The target was a nuclear transport factor 2 family protein from Cytophagales.

Target sequence: MKILLLLLFLPFAGFAQTMEASPEDEAGIMQAVDDLFEGMKKADAAAVRKAFAPMATLQSVVNKDGKVSVRNEPIEGFATSIGKAKPGDLNEVIDPYQIMVDGDLATAFIPYKFFLKDQRHHCGANAFTLVRLNNVWKIQAIIDTRRECVD

Starting minibinder sequence: HRRSQRELRRERRELLRRMREALERYEQLPDPTDEAWSLHWFFELLFLAWAADDDEDNIDEELVDDMEELLEDFLRAIERNEEEERRRQQQ

Modelled complex:
């Protein structure tokens, strides 16, 4: 009897369901993100296109003189432009991120630093929406910011 | 027909000059379209990367052709933007 006194000293853990990714979901989601950024680094337009779901969107939040607007960037044009880079020149490096999952839907908020020829060029964040299609995570939408880096 | 490294070096210098002029022309747009804005971002990025490349003895012919295509796409987007601006001024 006295040996079991410490068995229940863990705080009462509620069974609150969270939308945190399982290890398997996180790996698949981050594979989709990494496929995009590796495609960019290799200047591989086909790999960039393949990371996106059908009818996906890419947008940027722009602040010009205090006026905020959203710019649309066609995926085909984005991929074609990437394909014209010298392999290795474009490098997007991610910082600590957050993922939330609900079944076949995920969101990932991923701060980043962008390097051009190994020199830090700008910073920002990507807000990813991902979908699992045929058991593969694909990027359905990105909205990003592009700003000066804060040291 | 493959171009010599001397020919490619000359074309690169001329393309870089034309690319810089296109960037200056873009800066004169009062209200860039989404097309011009998107192409400008990549165009400036790739221009900076290419201008910083100091390997003058190993110029990739395909890269030179890709940069010329990028310049032509950007100039067309600027021209469409300038035409749109002229139409707005017709009010």
């Amino acid at each position: 009897m006295k040996i079991l006194l410490l068995l229940l000293f863990l705080p009462f853990a509620g069974f609150a369901q969270t939308m945190e990714a399982s290890p398997e979901d996180e790996a698949g989601i981050m594979q989709a993100v990494d496929d995009l950024f590796e495609g960019m680094k290799k200047a591989d337009a086909a790999a960039v296109r393949k990371a996106f779901a059908p009818m996906a969107t890419l947008q940027s939040v722009v602040n010009k003189d205090g006026k905020v607007s959203v710019r649309n960037e066609p995926i085909e044009g984005f991929a074609t432009s990437i394909g014209k880079a010298k392999p290795g020149d474009l490098n997007e490096v991610i910082d600590p991120y957050q993922i939330m999952v609900d079944g076949d839907l995920a969101t990932a908020f991923i701060p980043y630093k962008f390097f051009l020829k190994d020199q830090r060029h700008h910073c920002g964040a990507n807000a990813f929406t991902l979908v699992r299609l045929n058991n593969v995570w694909k990027i359905q939408a990105i909205i990003d910011t592009r700003r000066e880096c804060v040291d | 027909h493959r171009r010599s490294q001397r020919e490619l070096r000359r074309e690169r210098r001329e393309l870089l000059r034309r690319m810089r002029e296109a960037l200056e022309r873009y800066e004169q747009l009062p209200d860039p379209t989404d097309e011009a804005w998107s192409l400008h971002w990549f165009f400036e990025l790739l221009f900076l990367a290419w201008a910083a490349d100091d390997d003058e003895d190993n110029i990739d012919e395909e890269l030179v052709d890709d940069m010329e295509e990028l310049l032509e796409d950007f100039l067309r987007a600027i021209e469409r933007n300038e035409e749109e601006e002229r139409r707005r001024q017709q009010q």

All structures and effects on binding were computed with a model, and none was measured experimentally.

## Asp34Pro and Ala49Ser

The first variant combined Asp34Pro and Ala49Ser in the binder's second helix, and the predicted effect was strongly negative. Asp34 had formed a salt bridge with target Arg71, while Ala49 had rested against target Leu116 and Lys117. The variant could not be placed reliably, so lost charge pairing and added polarity beside a leucine were only possible explanations. The starting design was retained.

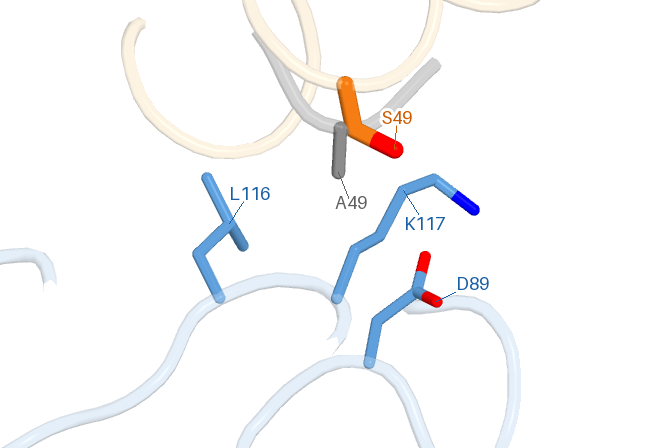
Ala49Ser superimposed on the earlier design's pose, with the old side chain in gray, the new one in orange, and target Asp89, Leu116 and Lys117 in blue. Throughout, dashed lines are the polar contacts of just the one model drawn; a bond that most other predictions lack is treated as absent in the text.

## Phe42Glu and Met67Arg

Pairing Phe42Glu in the second helix with Met67Arg in the third had a large negative predicted effect. Phe42 had lain against target Phe78, Ser81 and Ile82, and Met67 against target Lys84. No dependable complex emerged, although either swap might have brought like charges together: glutamate near target Glu73, or arginine near Lys84.

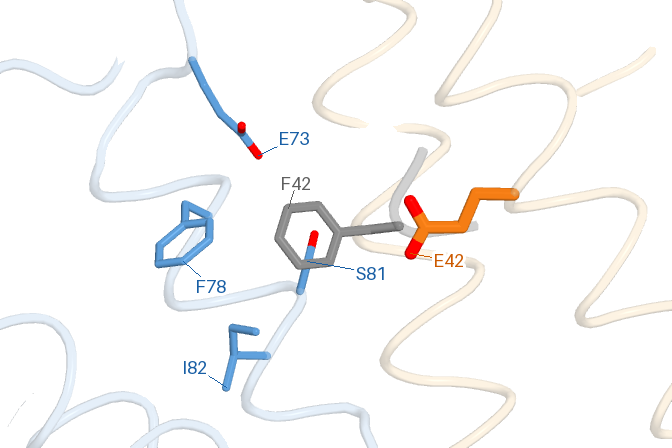
Phe42Glu overlaid on the earlier design's pose, beside target Glu73, Phe78, Ser81 and Ile82.

## Phe42Asn

For Phe42Asn alone, the predicted effect was positive. Asparagine kept the contact with target Ser81, gave up those with Phe78 and Ile82, and formed a hydrogen bond to target Glu73. Binder Leu45 also lost contact with target Leu116. A polar partner for Glu73 appeared to be worth more than the aromatic packing, and this variant became the best design so far.

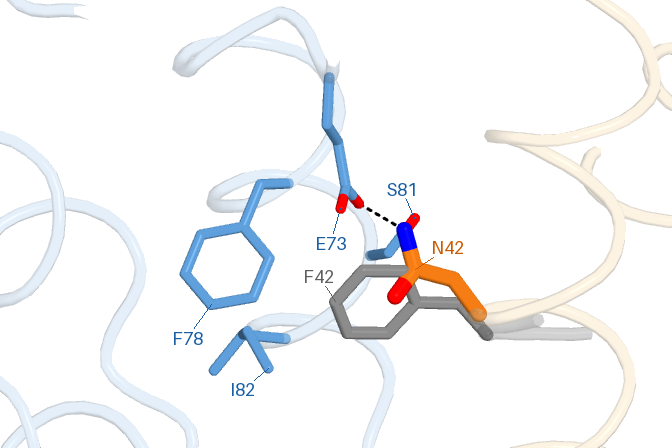
Phe42Asn with target Glu73, Phe78, Ser81 and Ile82.

## Leu29Lys and Trp50Asp

The loop swap Leu29Lys came with Trp50Asp in the second helix, and the prediction was strongly negative. Position 29, previously without a stable partner, gained a backbone hydrogen bond to target Lys64. Asp50 exchanged tryptophan's packing against target Lys84 for salt bridges to Lys86 and Lys117, but sat near the like charge of target Asp89.

Contacts shifted elsewhere too, with binder Asn42 losing target Glu73 and Ser81, and binder Leu45 losing target Phe114. Repulsion and these losses may have outweighed the new bonds.

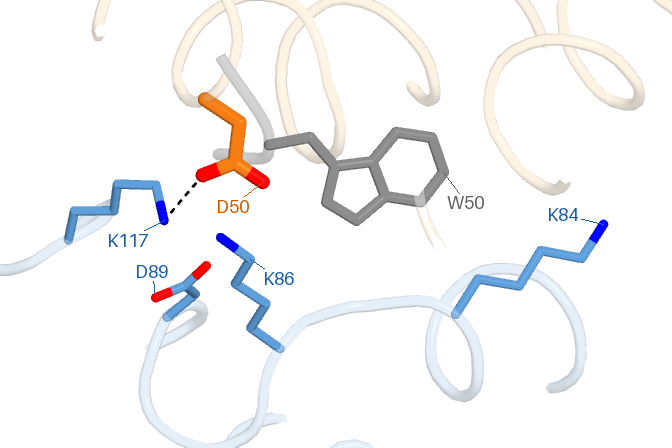
Trp50Asp among target Lys84, Lys86, Asp89 and Lys117.

## Asn42His

Asn42His had an essentially neutral predicted effect. Histidine preserved the hydrogen bond to target Glu73 and the contact with Ser81, adding packing against Glu73 and Phe78, while binder Ser38 gained a hydrogen bond to Glu73. The extra contacts brought no evident advantage, suggesting that asparagine already supplied what mattered. Asn42 stayed.

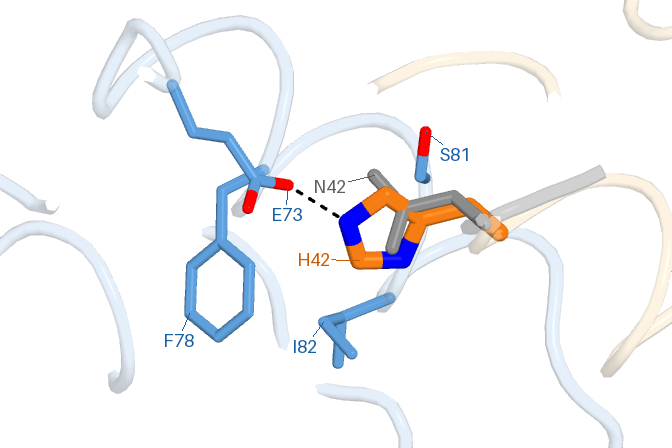
Asn42His beside target Glu73, Phe78, Ser81 and Ile82.

## Ala49Gln and Asp66Trp

With Ala49Gln in the second helix and Asp66Trp in the third, the predicted effect was sharply negative. Ala49 had touched target Leu116, and Asp66 target Lys84. Both replacements were larger and might have crowded the interface, but the modelled arrangement was too uncertain to show this or to separate their contributions.

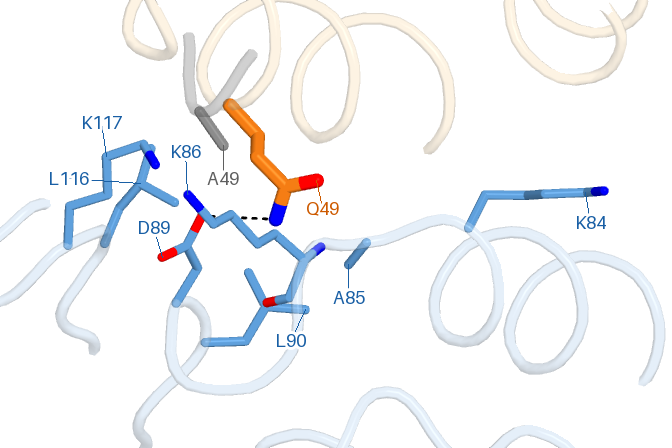
Ala49Gln and nearby target residues, including Asp89, Leu90, Leu116 and Lys117.

## Asp53Gln

Asp53Gln, in the loop after the second helix, was predicted to have a negative effect. Aspartate had formed a salt bridge with target Lys86, whereas the uncharged glutamine only grazed Lys86 and Lys117. This single swap suggested that an acidic side chain was useful beside these lysines, and Asp53 was kept.

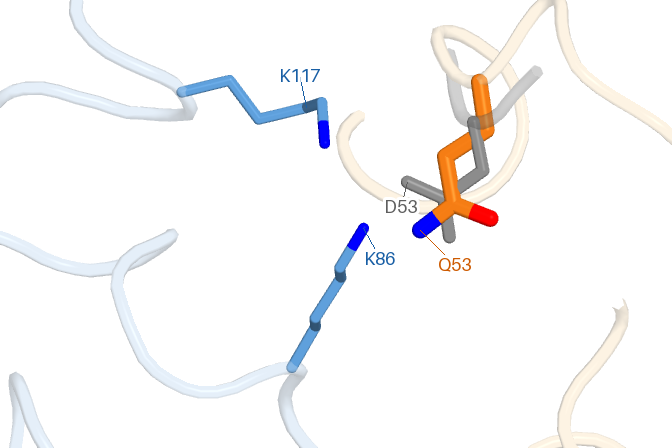
Asp53Gln near target Lys86 and Lys117.

## Pro32Met and Asp34Tyr

A strongly negative predicted effect followed from Pro32Met and Asp34Tyr, near the start of the second helix. Both original residues had engaged target Arg71, the loop residue Pro32 through a backbone hydrogen bond and Asp34 through a salt bridge. The variant had no trustworthy placement. Removing the charge or loosening the proline-containing loop could each have contributed.

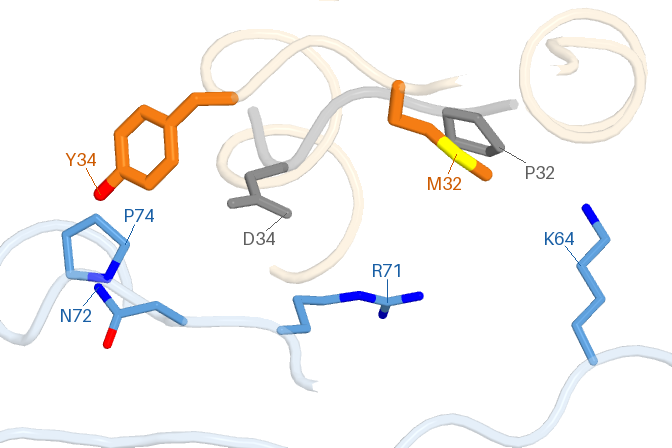
Pro32Met and Asp34Tyr with target Lys64, Arg71, Asn72 and Pro74.

## Pro30Ser

The predicted effect of Pro30Ser was neutral. Neither proline nor serine made a persistent contact with the target from this loop position, which probably explained the tolerance. The design carrying only Phe42Asn remained the best so far.

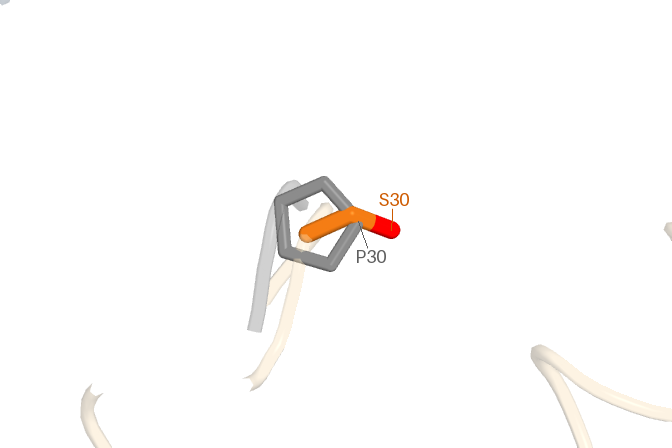
Pro30Ser in the binder loop, with no target residue near enough to be drawn.

## Asn42Arg and Leu70Val

Together, Asn42Arg and the third-helix swap Leu70Val left the prediction about unchanged. Arginine replaced the hydrogen bond to target Glu73 with a salt bridge, bonded to the backbone of target Gly77, and lay against Phe78 and Ser81. Val70 met target Lys84, where leucine had only brushed Ser81, and binder Ser38 lost its packing against Glu73. Position 42 seemed to accept varied partners for Glu73, although opposing effects of the two swaps could not be excluded. Neither was adopted.

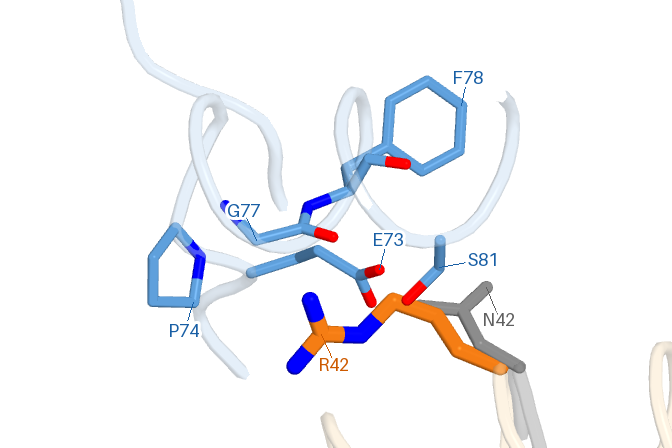
Asn42Arg alongside target Glu73, Pro74, Gly77, Phe78 and Ser81.

## Ser38Ala and Trp41Glu

Ser38Ala and Trp41Glu, both in the second helix, had a positive predicted effect. Alanine sat against target Glu73 as serine had. Tryptophan had rested on target His122 and Arg146, while glutamate formed a salt bridge with Arg146. Binder Leu45 regained target Leu116, and binder Ala49 reached target Asp89.

Charge pairing and alanine's preference for helices were both plausible contributors, but neither swap was tested alone. Both joined Phe42Asn in the best design so far.

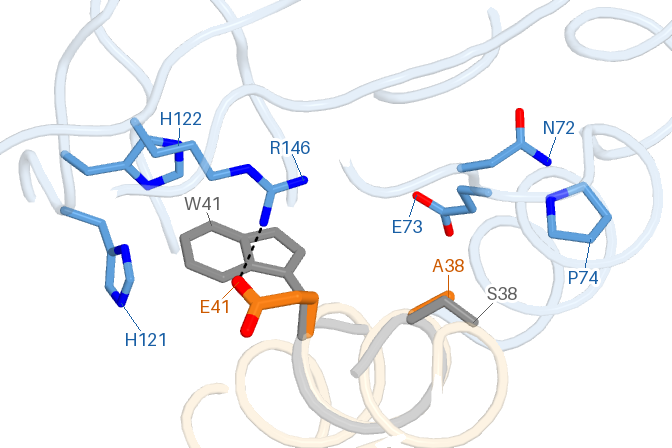
Ser38Ala and Trp41Glu with target Asn72, Glu73, Pro74, His121, His122 and Arg146.

## Leu45Ile and Leu48Ile

The second-helix pair Leu45Ile and Leu48Ile produced no appreciable predicted change. Ile45 retained target Phe114 and Leu116 but lost His121. Ile48 settled against Leu116, which leucine had only skimmed, while binder Ala49 lost target Asp89. This largely hydrophobic patch apparently accommodated either branched shape, and the leucines were retained.

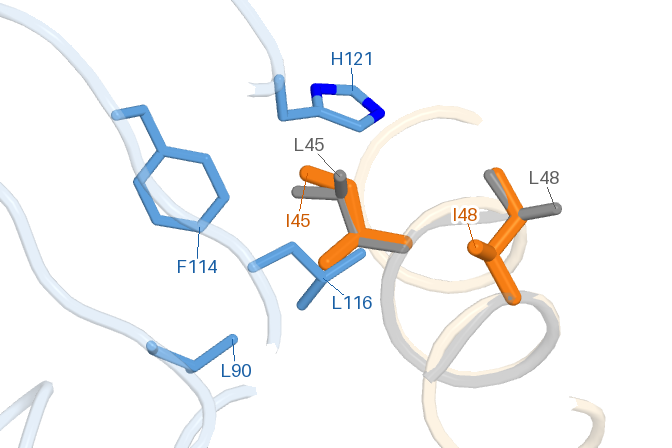
Leu45Ile and Leu48Ile facing target Leu90, Phe114, Leu116 and His121.

## Asp34Ser

When Asp34Ser was made alone, the predicted effect was negative. The salt bridge to target Arg71 disappeared, leaving serine in marginal contact with Arg71 and Asn72. Farther away, binder Leu45 lost target Leu116, and binder Glu69 lost its packing against target Lys84. This variant gave the most direct evidence for the value of Asp34, probably as a charge partner for Arg71.

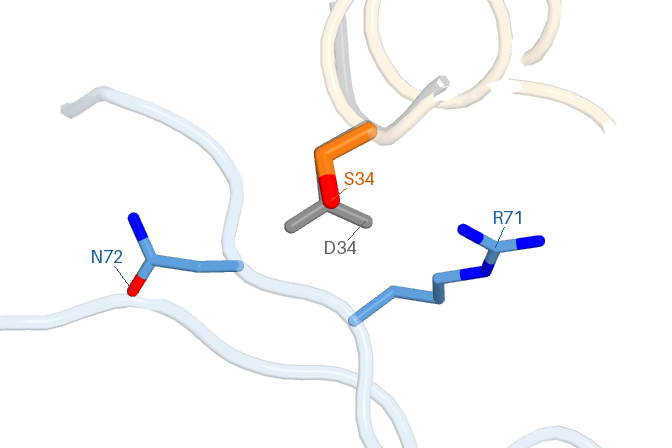
Asp34Ser next to target Arg71 and Asn72.

## Asp53Glu

Asp53Glu was neutral in its predicted effect. The longer side chain kept the salt bridge to target Lys86 and added one to Lys117, but approached the acidic target residue Asp89, which may have offset the gain. Taken with Asp53Gln, this suggested that charge mattered more than length at this loop position. Aspartate remained in place.

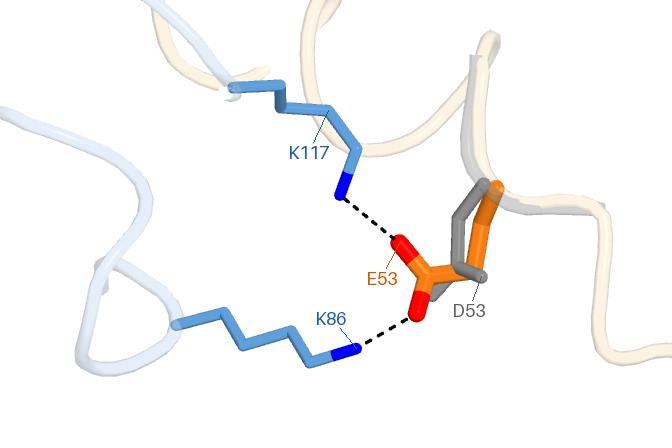
Asp53Glu with target Lys86 and Lys117.

## Asp66Asn and Met67Gln

In the third helix, Asp66Asn and Met67Gln together gave a positive predicted effect. Asn66 lay against target Lys84 much as aspartate had, while Gln67 lost methionine's contact with that lysine and found no lasting replacement. The contacts did not explain the improvement, and neither swap could be credited individually. Both were carried into the best design so far.

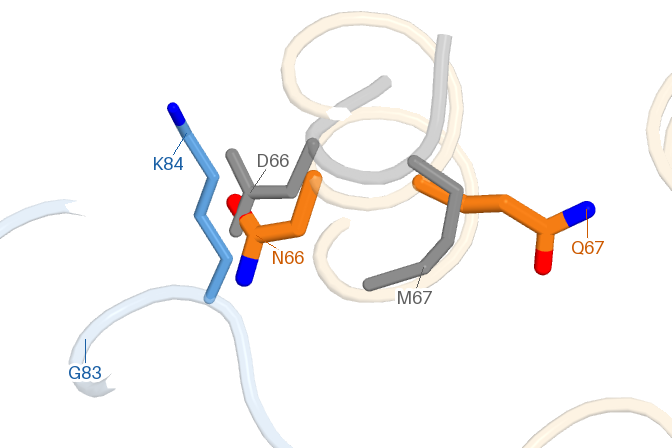
Asp66Asn and Met67Gln beside target Gly83 and Lys84.

## Asp34Tyr and Leu46Tyr

The predicted effect of combining Asp34Tyr and Leu46Tyr in the second helix was strongly negative. Asp34 had paired with target Arg71 and hydrogen-bonded to Asn72, and Leu46 had fitted against target Lys84, Ala85 and Leu90. The model found no reliable binding arrangement. Loss of the aspartate was a likely factor, given Asp34Ser, and crowding at position 46 may have added to it.

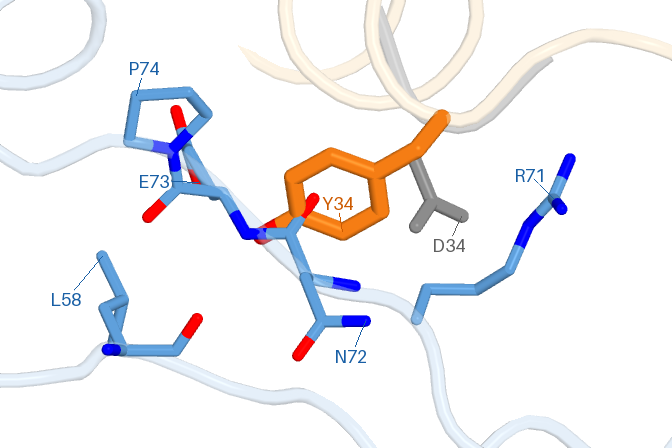
Asp34Tyr superimposed on the earlier design's pose, with target Leu58, Arg71, Asn72, Glu73 and Pro74.

## Ala38Ile and Leu63Val

Ala38Ile in the second helix and Leu63Val in the third had a large negative effect on the prediction. Ile38 still touched target Glu73, but the shorter Val63 no longer reached target Lys86. Binder Pro32 also lost its backbone hydrogen bond to target Arg71, Asp34 its packing against target Asn72, and Trp37 its contact with target Ser60. The bulkier isoleucine may have displaced this end of the helix, though its role was not isolated.

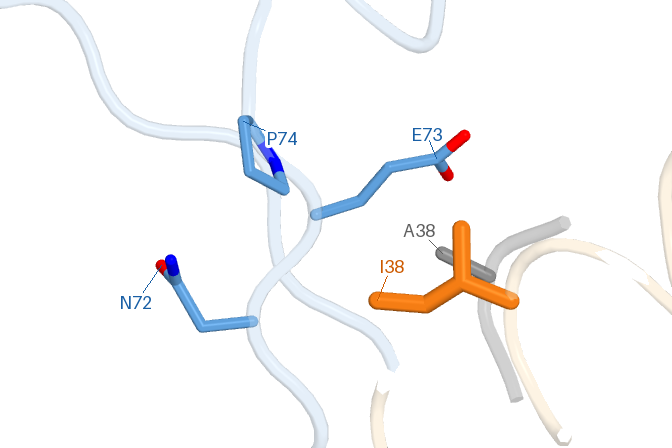
Ala38Ile near target Asn72, Glu73 and Pro74.

## Ala49Trp

For Ala49Trp, late in the second helix, the predicted effect was strongly negative. Alanine had nestled among target Asp89, Leu116 and Lys117, whereas tryptophan contacted Leu116 and Gln119. Binder Asp53 lost its salt bridge to target Lys86, and binder Leu46 and Leu70 both lost target Lys84, with Leu46 now touching Ser81. The large ring probably could not fit without shifting its neighbours, and alanine was kept.

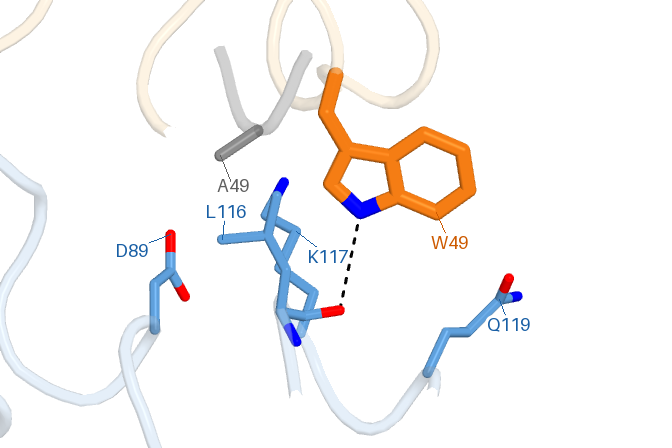
Ala49Trp with target Asp89, Leu116, Lys117 and Gln119.

## The final design and the target's preferences

The best design overall carried Ser38Ala, Trp41Glu, Phe42Asn, Asp66Asn and Met67Gln. Relative to the start, their combined predicted effect was strongly positive, and the interface was modelled with confidence.

Final sequence: HRRSQRELRRERRELLRRMREALERYEQLPDPTDEAWALHENFELLFLAWAADDDEDNIDEELVDNQEELLEDFLRAIERNEEEERRRQQQ

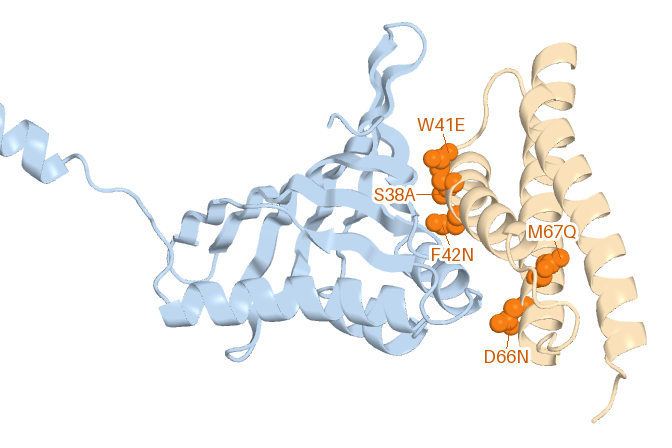
The whole final complex, with the target in pale blue, the binder in pale orange, and side chains that differ from the start as orange spheres.

The predictions favored an interface carried by the binder's second helix and its flanking loops, with acidic side chains facing basic target residues: Asp34 opposite Arg71, Glu41 opposite Arg146, and aspartate or glutamate at position 53 opposite Lys86. Position 42 was best served by a polar partner for target Glu73, with asparagine, histidine and, in a paired swap, arginine performing similarly.

Nonpolar packing came from binder Trp37 against target Ser60, Val62 and Arg71, from leucine or isoleucine at position 45 against target Phe114, and from Leu46 against target Lys84, Ala85 and Leu90. Alanine suited binder positions 38 and 49. The third helix met target Lys84 through Asn66, Glu69, Leu70 and a salt bridge from Asp73, and neutral amides were favored as a pair at positions 66 and 67.

The predictions argued most directly against removing the charge at binder position 34 or 53 and against a bulky side chain at 49. With less certainty, because the swaps came in pairs, they also disfavored added bulk at 38 or 46, and acidic residues at 42 or 50, close to the target's own Glu73 and Asp89.